# Mutating a nanobody against an OsmC family protein

Target, an OsmC family protein from Rheinheimera pacifica: MGIELRKSDSGTFRQTIRIRQHTLYADIAESIGGNGSAPDPHDLYDASLAACKAITVMMYAKNKNIPLEYVDLDLERDGAQEAKGLYILKVKLKFFGKLTEPDKQKLAEIAGKCPIHKLMTHSETQIITEVI

Starting nanobody (VHH): EVQLVESGGGLVQPGGSLRLSCAASGFTISTYYMAWFRQAPGKEREFVAESDDDGKLDYGASVVGRFTMSRDDSKNTVYLQMNSLRAEDTAVYYCAAFLFDGEAFLLNYWGQGTLVTVSS

The site is mostly helical. One stretch of the target presents C52, I55, T56, M59, Y60, N63 and K64, and another presents K106, E109, I110, K113 and P115. Numbering runs sequentially along each chain, with no antibody scheme. All structures and binding outcomes here come from computation, not measurement. Each variant is built on the working design, meaning the best so far, and compared with it.

## The CDRs along the target's helices

Y33D replaces a CDR1 tyrosine that hydrogen-bonds to target E109 and lies against I110 and K113. Predicted affinity decreases sharply. The variant has no reliable modelled pose, but a short, charged aspartate probably cannot cover the nonpolar surface that the ring does.

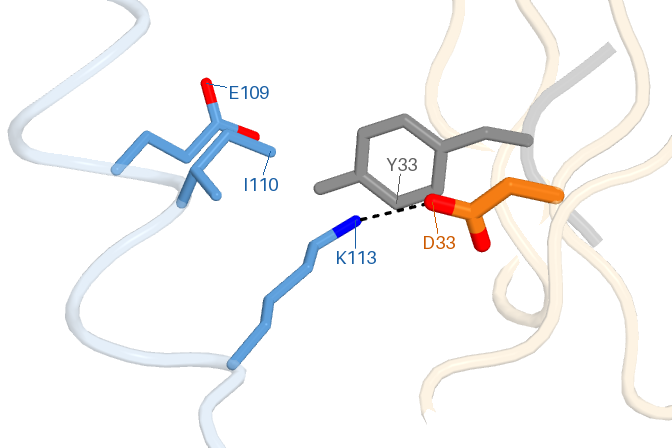
Y33D beside target E109, I110 and K113, with the old side chain gray, the new one orange and target residues blue. Each close-up shows one of several predicted models, with close polar atoms joined by dashes; the text goes by what most predictions agree on, which may be fewer bonds.

D101E and F105L come together in CDR3. Binder D101 grazes target P115, while F105 sits against C52, I55, M59 and P115. The binder's predicted hold is stronger, and both mutations are kept. E101 still only grazes P115, and L105 retains all of the ring's partners except C52. Leucine may fit this hydrophobic patch more comfortably, though this variant cannot separate the two mutations.

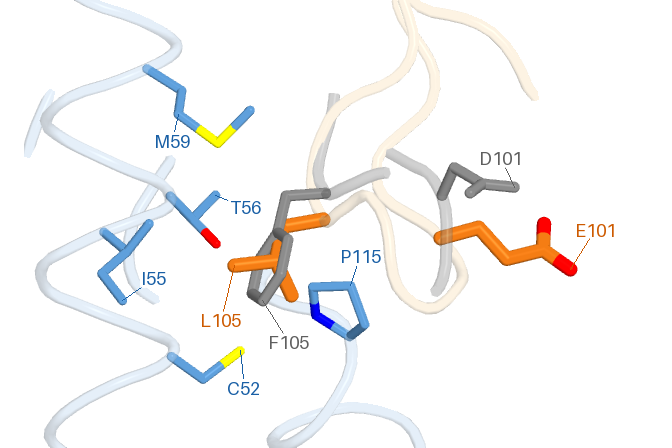
F105L and D101E with target C52, I55, T56, M59 and P115.

D52E lengthens a CDR2 aspartate that sits near the like charge of target E109. The predicted outcome is improved engagement, so it joins the working design. E52 remains near E109 but now forms a salt bridge with target K106. The extra methylene probably supplies the reach, and the bridge seems to outweigh the loss of binder Y33's hydrogen bond to E109.

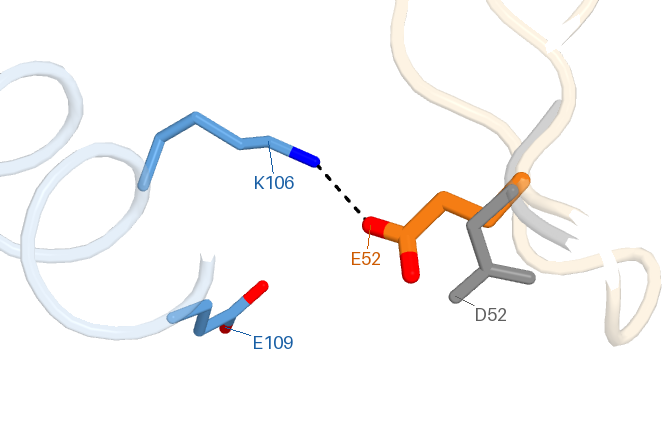
D52E with target K106 and E109.

L106A trims a CDR3 leucine resting on target M59 and Y60. The prediction is a large loss in affinity. No dependable pose emerges, but a methyl group would likely leave much of those two hydrophobic side chains uncovered.

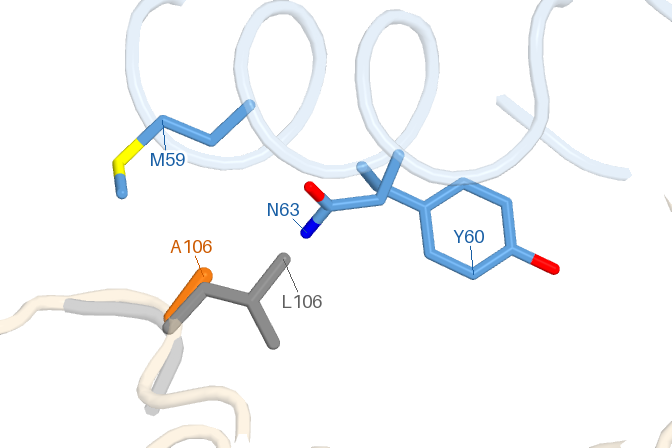
L106A with target M59, Y60 and N63.

E52D and L105A shorten two binder residues: E52, which pairs with target K106, and L105, now touching I55 and P115. The outcome is a predicted loss of binding. D52 gives up the salt bridge while staying near E109, and A105 touches only target T56. Either the missing charge pair or the reduced packing could be responsible.

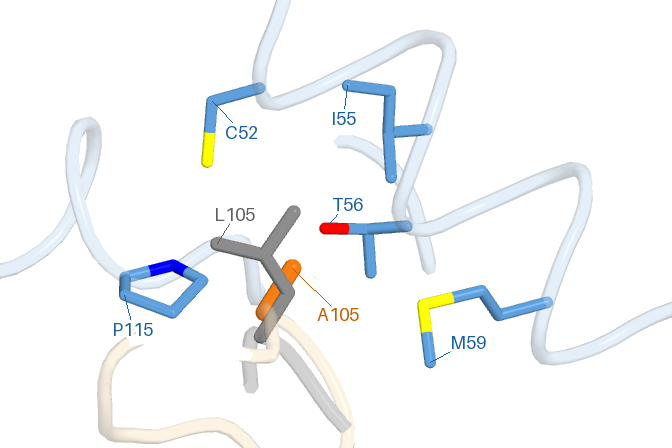
L105A with target C52, I55, T56, M59 and P115.

L105F alone restores the ring in place of the leucine on target I55 and P115. Predicted affinity decreases. F105 touches target C52, I55 and M59 but leaves P115. This isolates a preference for leucine over phenylalanine, perhaps because the rigid ring fits less well.

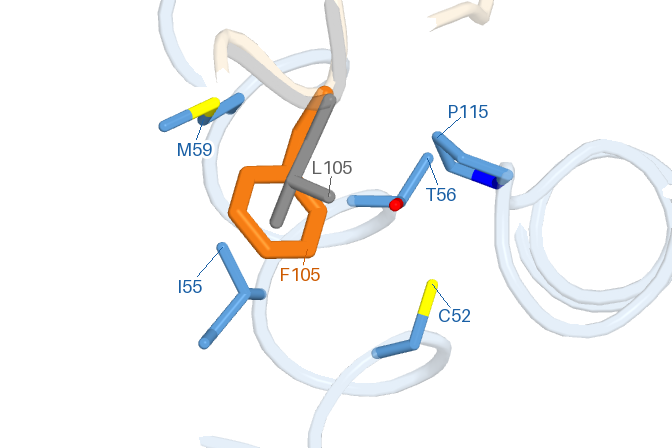
L105F with target C52, I55, T56, M59 and P115.

Y33D returns alongside A104D. Binder Y33 lies on target I110 and K113, and A104 only brushes M59. The predicted hold is much weaker. D33 and binder E52 both form salt bridges with K113, D104 still brushes M59, and binder E50 stops packing against Y60. The new charge pairs apparently cannot replace the ring, consistent with Y33D alone, although A104D may also contribute.

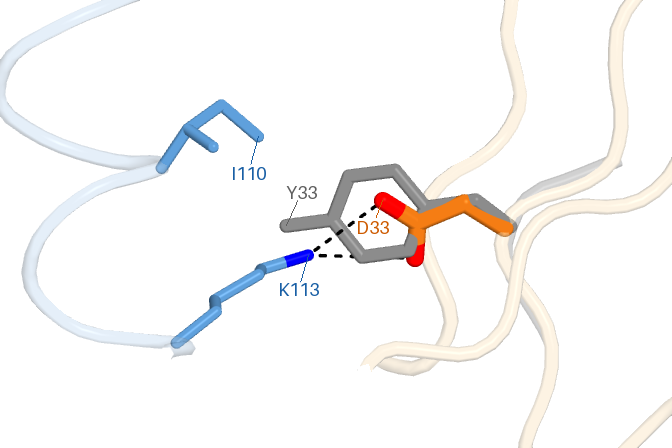
Y33D with target I110 and K113.

## CDR3 and the edges of the interface

E103R reverses the charge of a CDR3 residue with no lasting target contact. Predicted engagement improves, and the mutation is carried forward. R103 lies near target R20, another positive charge, so the contacts do not explain the gain.

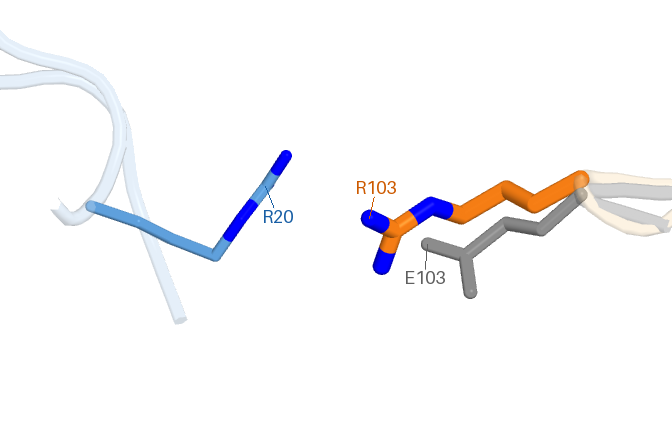
E103R with target R20.

D53G and R103P replace binder D53, which forms a salt bridge with target K113, and R103, the neighbor of R20. Together they give a large predicted loss in affinity. Neither new residue keeps a consistent contact. The missing bridge is a plausible cause, but glycine could also loosen CDR2 and proline could distort CDR3.

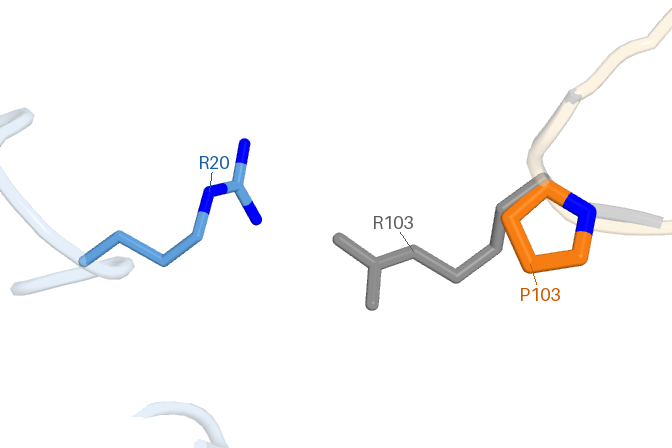
R103P with target R20.

F98W is paired with L106A. Binder F98 touches target N63, and L106 covers M59 and Y60. The outcome is a large loss of predicted binding. W98 spreads over Y60, N63 and K64, while A106 keeps only M59. Elsewhere, binder Y33 reaches Y60 and binder N108 hydrogen-bonds to N63. However, binder E50 loses its bridge to target K106, F100 leaves K113, and R103 moves away from R20. Since L106A is costly alone, we learn only that tryptophan does not rescue it.

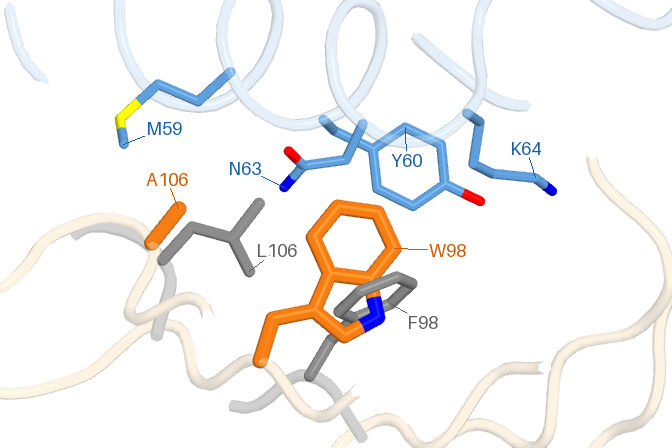
F98W and L106A with target M59, Y60, N63 and K64.

L99R puts a charge on a CDR3 residue that makes no regular contact with the target. Predicted affinity decreases. R99 finds no partner either, but binder Y33 loses target I110 and binder D53 loses its bridge to K113. The leucine may help position the surrounding loops.

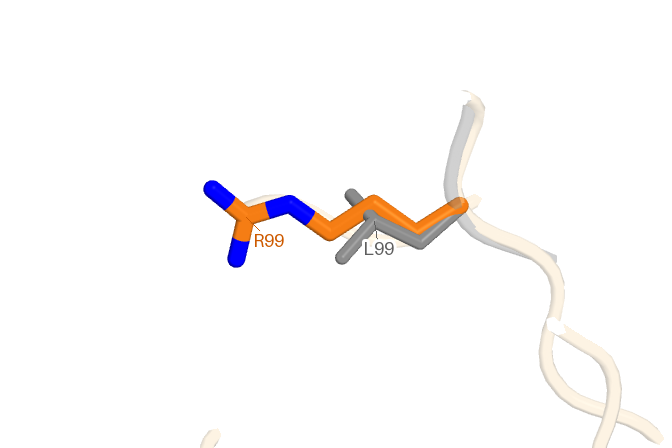
L99R, with no target residue close enough to be drawn.

## CDR2 at the lysines

D58S removes a binder carboxylate that, in the working design, pairs with target K64. The predicted hold is weaker. S58 only skims target K106, and binder E50 no longer packs against Y60. A short, neutral serine probably leaves these lysines with too little countercharge.

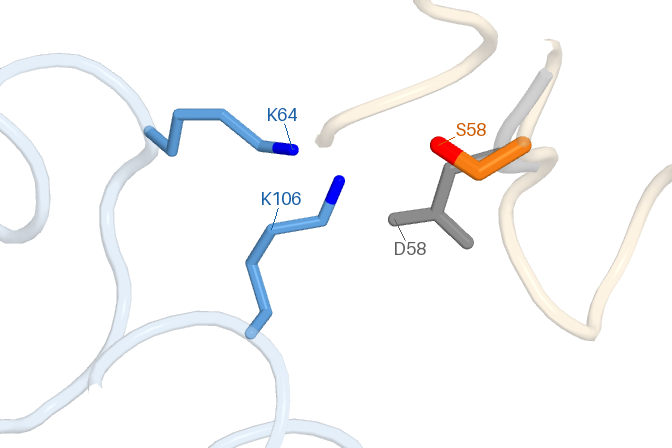
D58S with target K64 and K106.

## CDR3 over the hydrophobic surface

L106A is tried alone again, now with R103 present, removing the leucine that covers target M59 and Y60. Predicted engagement falls steeply. This time there is a pose, in which A106 touches M59 but not Y60, suggesting that the position needs enough length to span both.

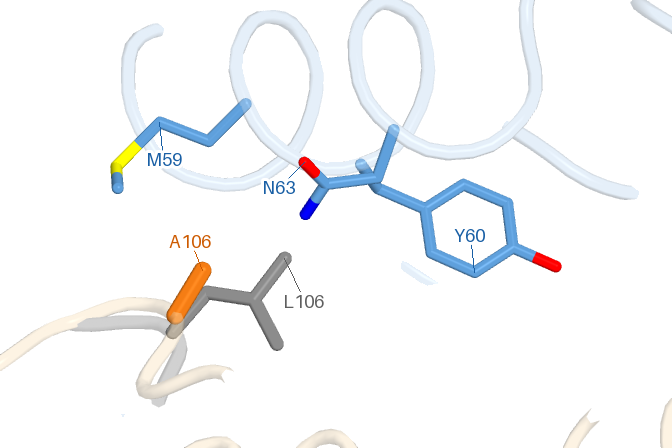
L106A with target M59, Y60 and N63.

F100L replaces a binder ring nestled among target T56, Y60, I110 and K113, at a position whose backbone also hydrogen-bonds to K118. The prediction is a large loss in affinity. With no trustworthy pose the reason is uncertain, but leucine may lack the broad, flat face needed to join both stretches of the site.

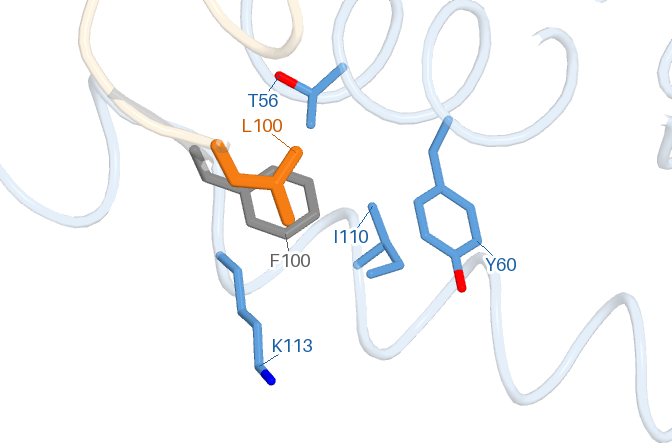
F100L with target T56, Y60, I110 and K113.

L105F is revisited with R103 present, again replacing the leucine on target I55 and P115. The outcome is a large predicted loss of binding. F105 touches target C52, I55, M59 and P115, so having more neighbors is evidently not enough. The ring may strain the loop, though the contacts do not show why the penalty is greater here.

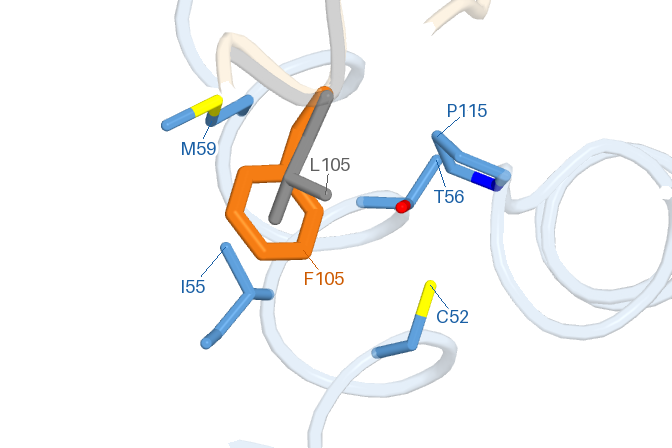
L105F with target C52, I55, T56, M59 and P115.

R103W puts a bulky aromatic in place of the binder arginine near target R20. Predicted affinity decreases greatly. The variant cannot be placed with confidence, so crowding or a change in loop shape are only guesses.

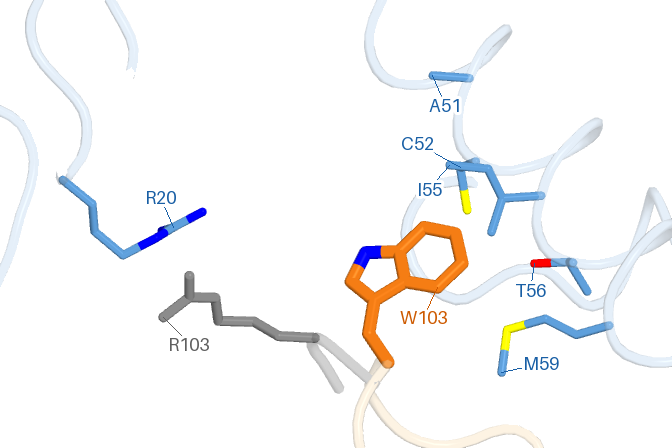
R103W with target R20, A51, C52, I55, T56 and M59.

L106M swaps the binder leucine on target M59 and Y60 for a more flexible side chain of similar size. The predicted hold is essentially unchanged, and the working design keeps leucine. M106 covers both residues and adds N63, while binder E50 gains packing against K64. Covering M59 and Y60 appears to matter more than these additions.

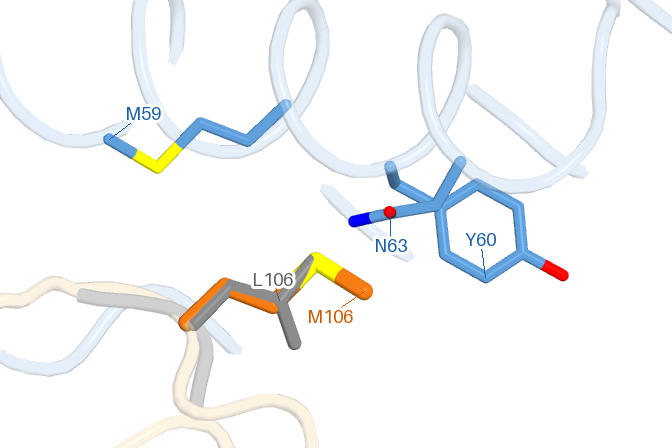
L106M with target M59, Y60 and N63.

## What this target wants from a binder

The best design overall carries D52E, D101E, E103R and F105L: EVQLVESGGGLVQPGGSLRLSCAASGFTISTYYMAWFRQAPGKEREFVAESEDDGKLDYGASVVGRFTMSRDDSKNTVYLQMNSLRAEDTAVYYCAAFLFEGRALLLNYWGQGTLVTVSS

It is predicted to bind far better than the starting nanobody, with moderate confidence in the modelled interface.

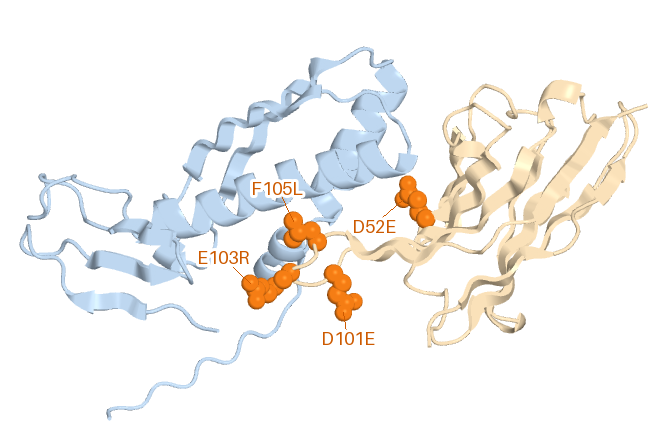
The whole final complex, with the target pale blue, the binder pale orange and side chains that differ from the start as orange spheres.

The predictions favor a hydrophobic center with well-matched side chains. On the binder, that means aromatic rings at Y33, against target I110 and K113, and at F100, between target T56, Y60, I110 and K113. Binder position 106 suits leucine or methionine across target M59 and Y60, and position 105 suits leucine on I55 and P115.

Around that center, they favor acidic binder residues facing the target's lysines: E52 to K106, D58 to K64 and, less directly tested, D53 to K113. Binder E50, never mutated, bridges target K64 and K106 and hydrogen-bonds to Y60. Also untested are binder K56, paired with target E109, and framework residues F37, R45 and F47, which meet target N63 to N65. Arginine is the favored residue among those tried at binder position 103, for reasons the contacts leave open.

The predictions argue against trading Y33 for a charge, shrinking F100 or L106, enlarging L105 to a ring, or stripping acids from CDR2. Arginine at binder position 99 and tryptophan at 103 also fare worse, so even positions with little direct packing cannot be changed freely.